Scientist: The target is a CsbD-like domain-containing protein from Gammaproteobacteria, and the site is a mostly helical surface with both hydrophobic and charged side chains. The binder is a nanobody, numbered sequentially rather than by an antibody scheme.

Target: MSRILADIIKGKWRELVGTARVVWDELTVAELIGSEGDTQKLANLIEERYQMSHEEAEKQVISFFERSRTL

Starting nanobody: EVQLVESGGGLVQPGGSLRLSCAASGFTTPILGMSWVRQAPGKGLEWVATINLKKGTADYVDSVKGRFTISRDNAKKSLYLQMNSLRAEDTAVYYCAALAPDPFNPDGLDIYRGQGTLVTVSS

Folding the sequences together gives this model.
């Protein structure tokens, strides 16, 4: 189940880079594109840039993808 | 209810220009950022441009840099995309998207997307 979610996240990343740039405005477009939406790569960048625990950074990434919706 | 309504698409020759508009309504929390994403025929959605509404800064995918300009009119609550020097590869359905806090969970953010407007760049 978590692998299926990770594949869905990776497939959607191309459309979400700009939104991610608003959420994490200290990460560059290049860094966001380079992460390919990978949860661990994003969490590492957030952890370093925002100086939070890896666990909290990972939680933010997962929450970001879980709250995506179309209305 | 939240609505994003795009307009301004059409048929244009290579090298031409179009201006897309997106009208946003029904938001009960402040919009944090707005974007244009596009879907070329037979392909997935790809990000084009974003404006951070708090900072006023704009970001663009490299392929449109220098040709497209994202902007917002705060008085009219409209988002725009000025597209110049259009190329055949810019042919796509263009969607307006918005990021806003979840009114029922202040830690959450919601992403909204409109129905799209078609841009065709062809000789």
């Amino acid at each position: 189940m978590s692998r299926i979610l990770a594949d869905i996240i990776k497939g959607k990343w191309r459309e979400l880079v700009g939104t991610a740039r608003v959420v994490w405005d200290e990460l560059t477009v290049a860094e966001l594109i380079g992460s390919e939406g990978d949860t661990q790569k994003l969490a590492n960048l957030i952890e370093e840039r925002y100086q939070m625990s890896h666990e909290e950074a990972e939680k933010q990434v997962i929450s970001f993808f879980e709250r995506s919706r179309t209305l | 209810e939240v609505q994003l309504v795009e307009s301004g698409g059409g048929l244009v020759q290579p090298g031409g220009s179009l201006r897309l508009s997106c009208a946003a309504s029904g938001f009960t929390t402040p919009i944090l950022g707005m974007s244009w994403v596009r879907q070329a025929p037979g392909k997935g959605l790809e990000w084009v441009a974003t404006i951070n509404l708090k900072k006023g800064t704009a970001d663009y995918v490299d392929s449109v840099k220098g040709r497209f300009t994202i902007s917002r009119d705060n008085a009219k609550k409209s988002l725009y995309l000025q597209m110049n020097s259009l190329r055949a590869e810019d042919t796509a359905v263009y969607y307006c998207a918005a990021l806003a806090p979840d009114p029922f969970n202040p830690d959450g953010l919601d992403i909204y997307r409109g129905q799209g407007t078609l841009v065709t760049v062809s000789s």

How do they meet?

Colleague: Every structure here is a prediction, and each verdict on binding is computed from it, not measured. In the nanobody's framework, W47 makes a backbone hydrogen bond with target R14 and lies against E15, V17, G18 and V29, while binder L45 and R113 meet target E15. In CDR2, T50 rests on target G18, and K55 and D59 form salt bridges with target D25 and R21, respectively. CDR3 supplies hydrophobic L99 and I111, and its D102 pairs with target R67.

Scientist: The first candidate is D110E in CDR3, where the aspartate only grazes target R67. What happens?

Colleague: Predicted affinity holds about level, so the starting design remains the current lead. The glutamate finds no steady partner, and its extra reach apparently offers nothing.

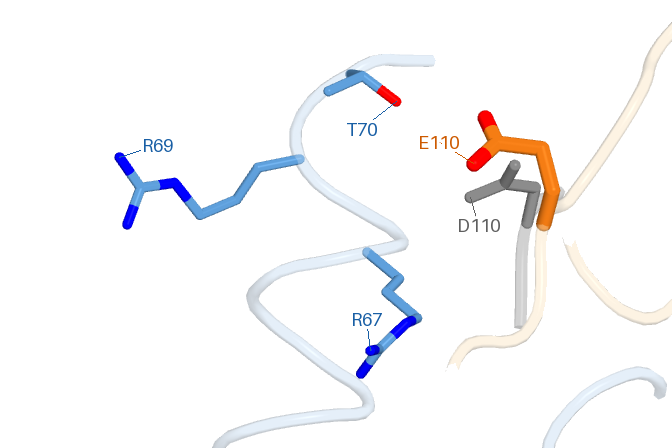
D110E is shown near target R67, R69 and T70, with the old side chain gray, the new one orange and target residues blue. The close-ups each come from a single predicted structure, whose polar contacts are dashed; the text counts only contacts that most of the models share.

Scientist: Next door, binder L109 lightly touches target V23 and R67. What about L109Y?

Colleague: Predicted affinity rises, making this the current lead. The tyrosine lies against target V23, F64 and R67, with a backbone hydrogen bond to R67. Its broad ring probably covers this patch more fully than leucine does.

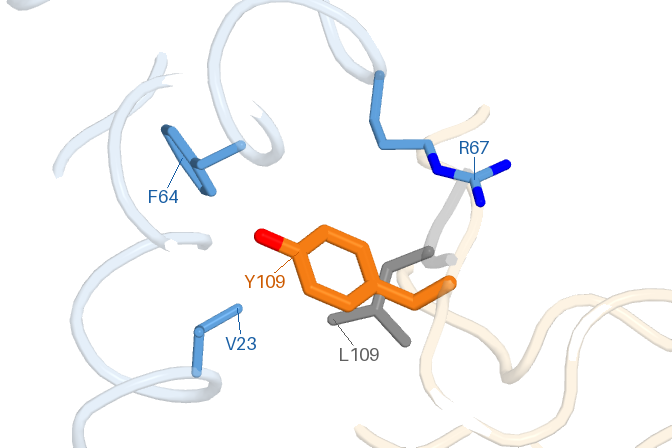
L109Y is shown with target V23, F64 and R67.

Scientist: Now two CDR3 mutations, L99F and N105Y. The leucine sits against target T19, V22 and V23, and the asparagine brushes R67.

Colleague: Together they make predicted affinity fall, and neither is kept. F99 retains the leucine's partners, while Y105 has no stable contact. Target R67 loses its salt bridge to binder D102 and its hydrogen bond to Y109. The loop may shift, but neither mutation can be singled out.

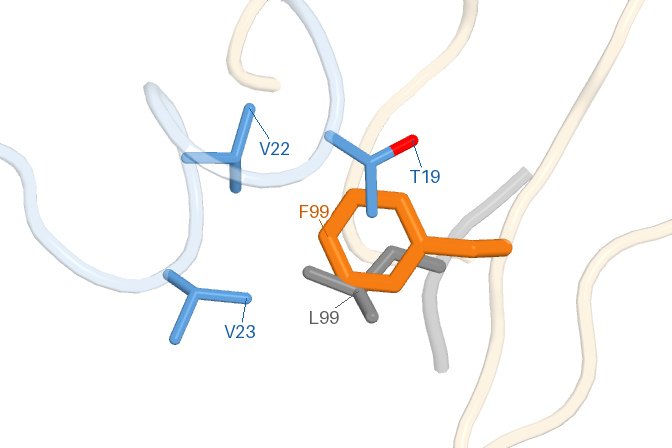
L99F is shown with target T19, V22 and V23.

Scientist: What does L99D do against those same target residues, T19, V22 and V23?

Colleague: Predicted affinity falls sharply, so leucine stays. The aspartate contacts only T19. Losing the valines and putting a charge beside a nonpolar surface are both likely to be costly.

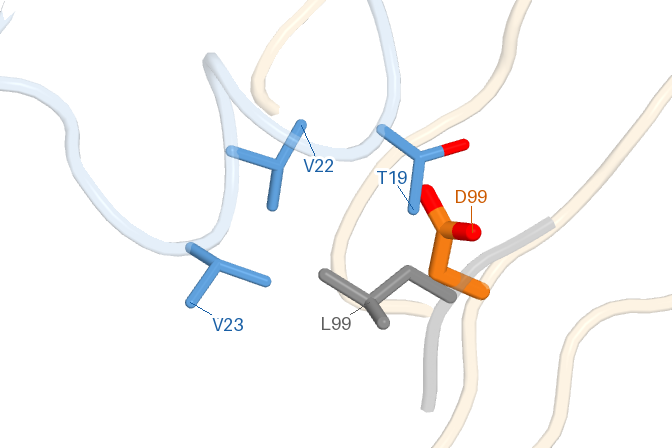
L99D is shown with target T19, V22 and V23.

Scientist: In the current lead, binder D110 forms a salt bridge with target R67. How does D110P fare?

Colleague: It is set aside, because predicted affinity falls. Proline only skims target R67 and T70, and the D102 salt bridge and Y109 hydrogen bond to R67 also disappear. Its restricted backbone may pull those binder neighbours out of position.

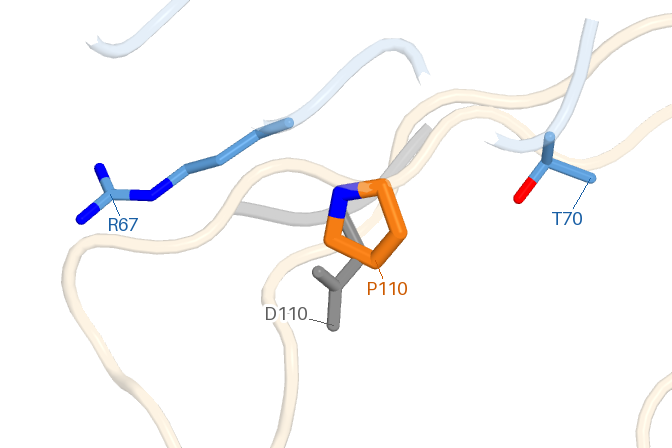
D110P is shown with target R67 and T70.

Scientist: Further along CDR3, I111 nestles against target T19, S68 and L71. And I111D?

Colleague: Predicted affinity falls, leaving the current lead in place. The aspartate trades those partners for target R69, and binder Y109 loses its hydrogen bond to R67. This spot seems to prefer a nonpolar side chain to a short, charged one.

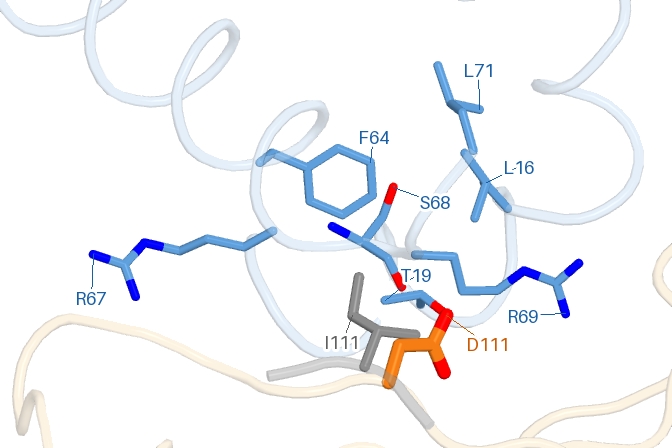
I111D is shown among target residues including T19, S68, R69 and L71.

Scientist: Y109P replaces the ring that covers target V23, F64 and R67, at the residue whose backbone bonds to R67. What follows?

Colleague: Predicted affinity is about unchanged, and tyrosine is retained. Proline keeps just a glancing contact with R67. The contacts don't explain why so much can go at so little cost, which cautions against calling the tyrosine essential.

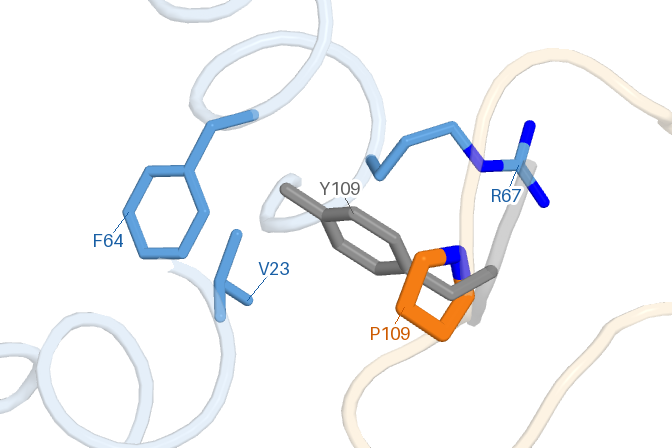
Y109P is shown with target V23, F64 and R67.

Scientist: Back to binder L99, on target T19, V22 and V23. What about L99T?

Colleague: There is little movement in predicted affinity, so L99 carries on. Threonine touches the same residues only faintly. Since a small neutral residue is tolerated, the aspartate's penalty probably owes more to charge than to lost packing.

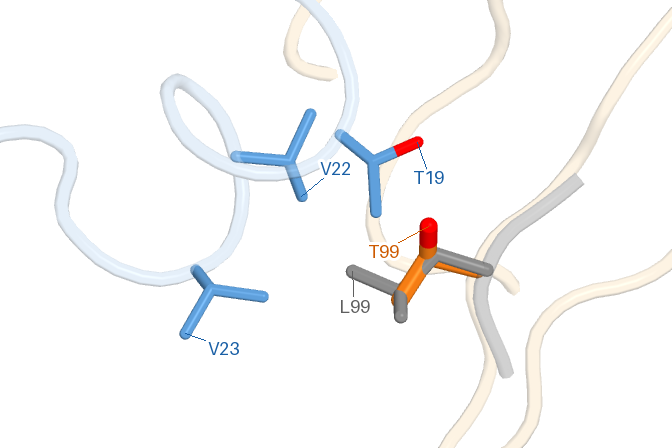
L99T is shown with target T19, V22 and V23.

Scientist: The next candidate combines P101K and N105D in CDR3. The proline has no consistent target contact, and the asparagine just reaches target R67.

Colleague: With this pair predicted affinity rises, and both enter the current lead. D105 forms a salt bridge with R67, while K101 has no lasting target partner. The new charge pair is a plausible cause, though the lysine could contribute by changing the loop's shape.

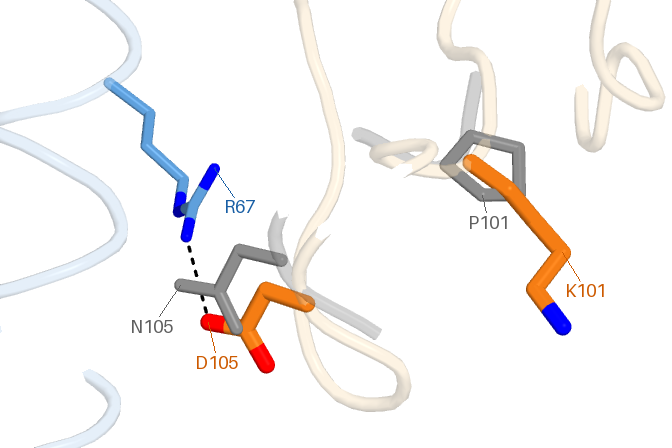
N105D and P101K are shown with target R67.

Scientist: What of G108A with Y109F? The CDR3 glycine grazes target R67, and the tyrosine has its contacts with V23, F64 and R67, including the backbone hydrogen bond.

Colleague: Predicted affinity falls, and both are dropped. A108 still grazes R67 and F109 keeps the ring contacts, but the hydrogen bond goes, even as binder D110 regains a salt bridge to R67 that the current lead lacks. Either glycine's flexibility or tyrosine's hydroxyl might help position the loop.

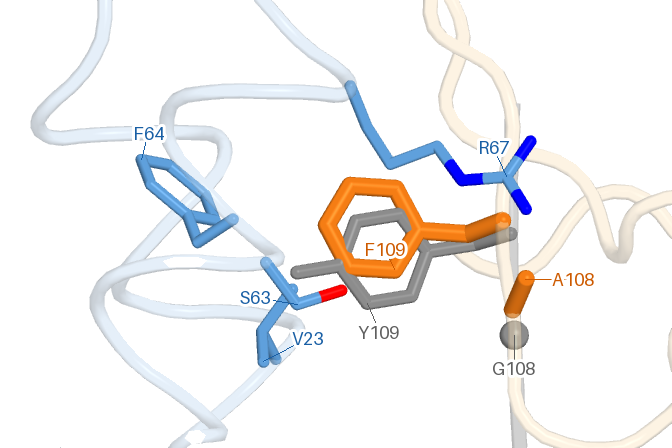
Y109F and G108A are shown with target V23, S63, F64 and R67.

Scientist: Over in CDR1, G33 makes slight contact with target V22. What does G33P do?

Colleague: It brings a steep fall in predicted affinity, so glycine stays. Proline presses against V22, while binder L99 loses target V22 and V23. Because threonine at 99 manages with little packing, that loss may not be the whole story. Proline could also crowd the interface or strain CDR1.

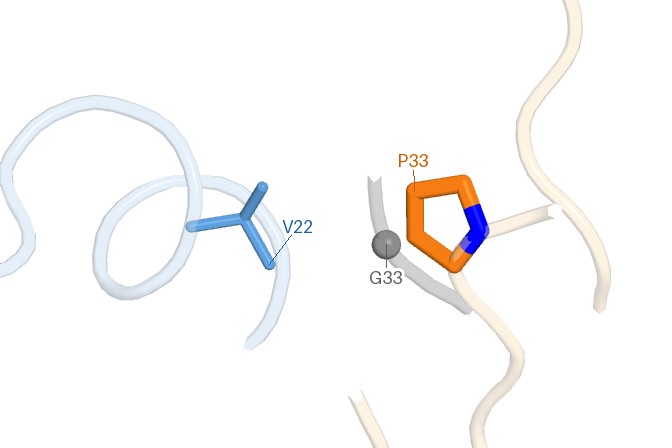
G33P is shown with target V22.

Scientist: And I111M, where the isoleucine meets target T19, S68 and L71?

Colleague: Predicted affinity rises, and this candidate becomes the current lead. Methionine keeps those partners, adds target F64 and R67, and makes a backbone hydrogen bond to T70. Binder D110 recovers its salt bridge with R67, although L99 loses target V23. A longer, unbranched side chain probably fits further along this surface.

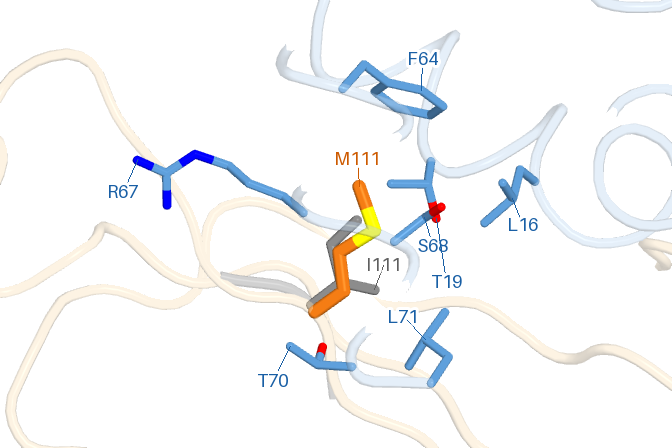
I111M is shown among target residues including T19, F64, R67, S68, T70 and L71.

Scientist: Now D110L together with M111I. That replaces the aspartate paired with target R67 and the methionine spanning T19, F64, R67, S68 and L71.

Colleague: Here predicted affinity falls, so the current lead stands. L110 rests on target L71, and I111 contacts T19 and S68, with backbone hydrogen bonds to R69 and L71. Binder W47 and Y112 gain contacts too. However, D102 loses its bridge to target R67, and Y109 loses both F64 and its bond to R67. The new contacts apparently fail to make up for those lost.

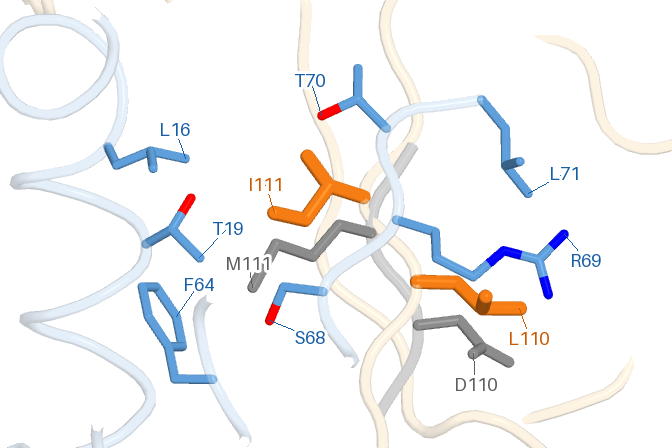
M111I and D110L are shown among target residues including T19, F64, S68, R69 and L71.

Scientist: What about G33Y in CDR1 with D59G in CDR2? The glycine skims target V22, while the aspartate lies against R21 and V29 and pairs with R21's charge.

Colleague: Predicted affinity falls a long way, and neither is kept. The nanobody cannot be placed reliably on the target, so there are no new contacts to describe. Bulk at 33, the missing salt bridge or both could be responsible.

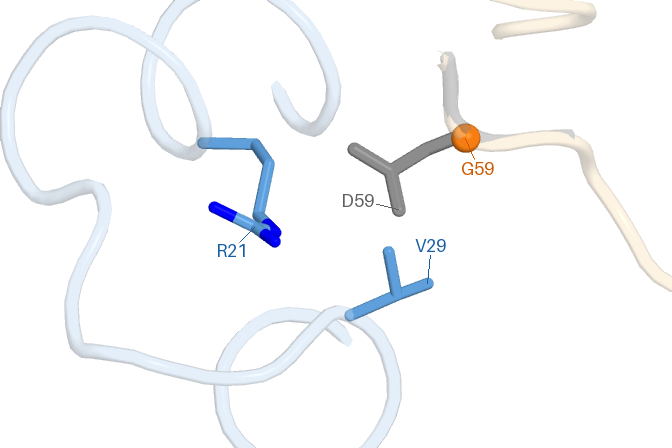
D59G is shown with target R21 and V29, with the variant laid onto the earlier design's pose.

Scientist: Also in CDR2, K55 leans on target D25 and forms a salt bridge with it. How does K55W compare?

Colleague: Predicted affinity stays much the same, and lysine is retained. Tryptophan hydrogen-bonds to D25, which may compensate for the lost charge pair.

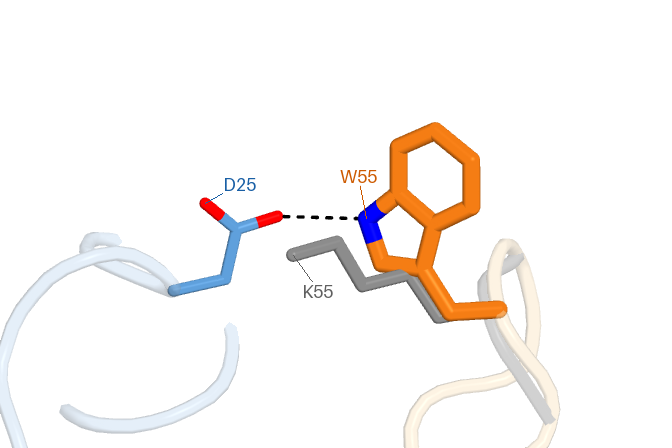
K55W is shown with target D25.

Scientist: Take Y109V with M111Q. Both old residues contact target F64 and R67, with the tyrosine also on V23 and the methionine on T19, S68 and L71.

Colleague: The fall in predicted affinity is large, and the pair is discarded. V109 keeps only the backbone hydrogen bond to R67, and Q111 contacts T19, S68 and L71. Binder W47 picks up target E15, but neither new residue reaches F64. Reduced hydrophobic coverage is a likely cause, with each mutation's share unknown.

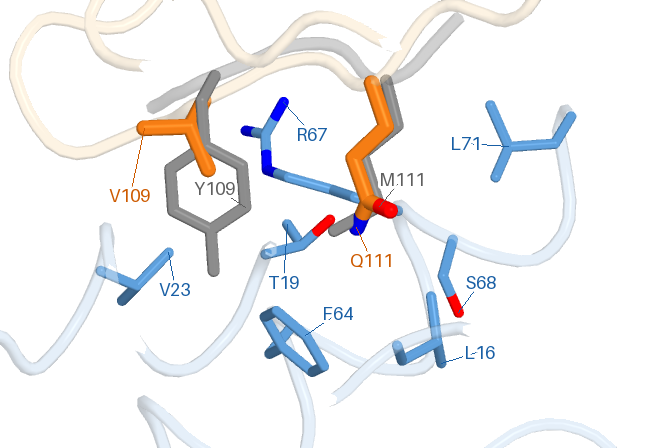
M111Q and Y109V are shown among target residues including T19, V23, F64, R67 and L71.

Scientist: Binder D105 and D110 each form a salt bridge with target R67. What happens with D105N and D110L?

Colleague: Predicted affinity hardly shifts, and the current lead keeps its aspartates. Both replacements merely brush R67. Binder D102 remains to pair with it, so the additional acids may be partly redundant. This also leaves the credit for the earlier P101K and N105D gain uncertain.

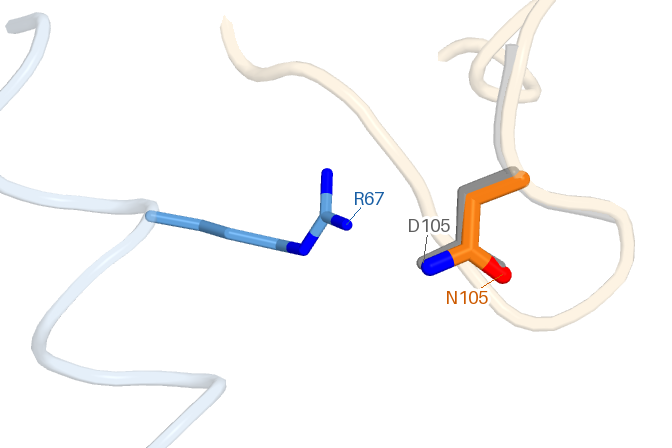
D105N is shown with target R67.

Scientist: Which candidate comes out best overall?

Colleague: The one carrying P101K, N105D, L109Y and I111M. Its predicted affinity is far above the starting design's, and its interface is modelled with confidence.

Final nanobody: EVQLVESGGGLVQPGGSLRLSCAASGFTTPILGMSWVRQAPGKGLEWVATINLKKGTADYVDSVKGRFTISRDNAKKSLYLQMNSLRAEDTAVYYCAALAKDPFDPDGYDMYRGQGTLVTVSS

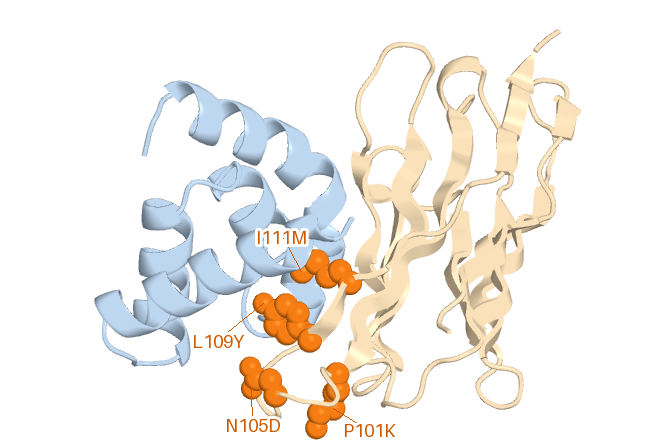
The final complex is shown with the target pale blue, the binder pale orange and the side chains that differ from the start as orange spheres.

Scientist: So what does this target want from a binder?

Colleague: The predictions favor a CDR3 that covers target T19, V22, V23, F64 and L71 with largely nonpolar side chains. Methionine at binder 111 and tyrosine at 109 have the clearest support, although proline at 109 is tolerated. Position 99 suits an uncharged residue such as leucine or threonine.

They also favor acidic company for target R67, supplied by binder D102, D105 and D110, though the last two can be replaced together with little change. In CDR2, D59 pairs with target R21, and either lysine or tryptophan at 55 serves target D25. Binder L45, W47, T50 and R113 complete the interface, but no candidate tests them.

The mutations to avoid are aspartate at 99 or 111 and proline at 33 or 110. The predictions also disfavor giving up the hydrophobic coverage from 109 and 111 together, or combining a bulky residue at 33 with the loss of D59.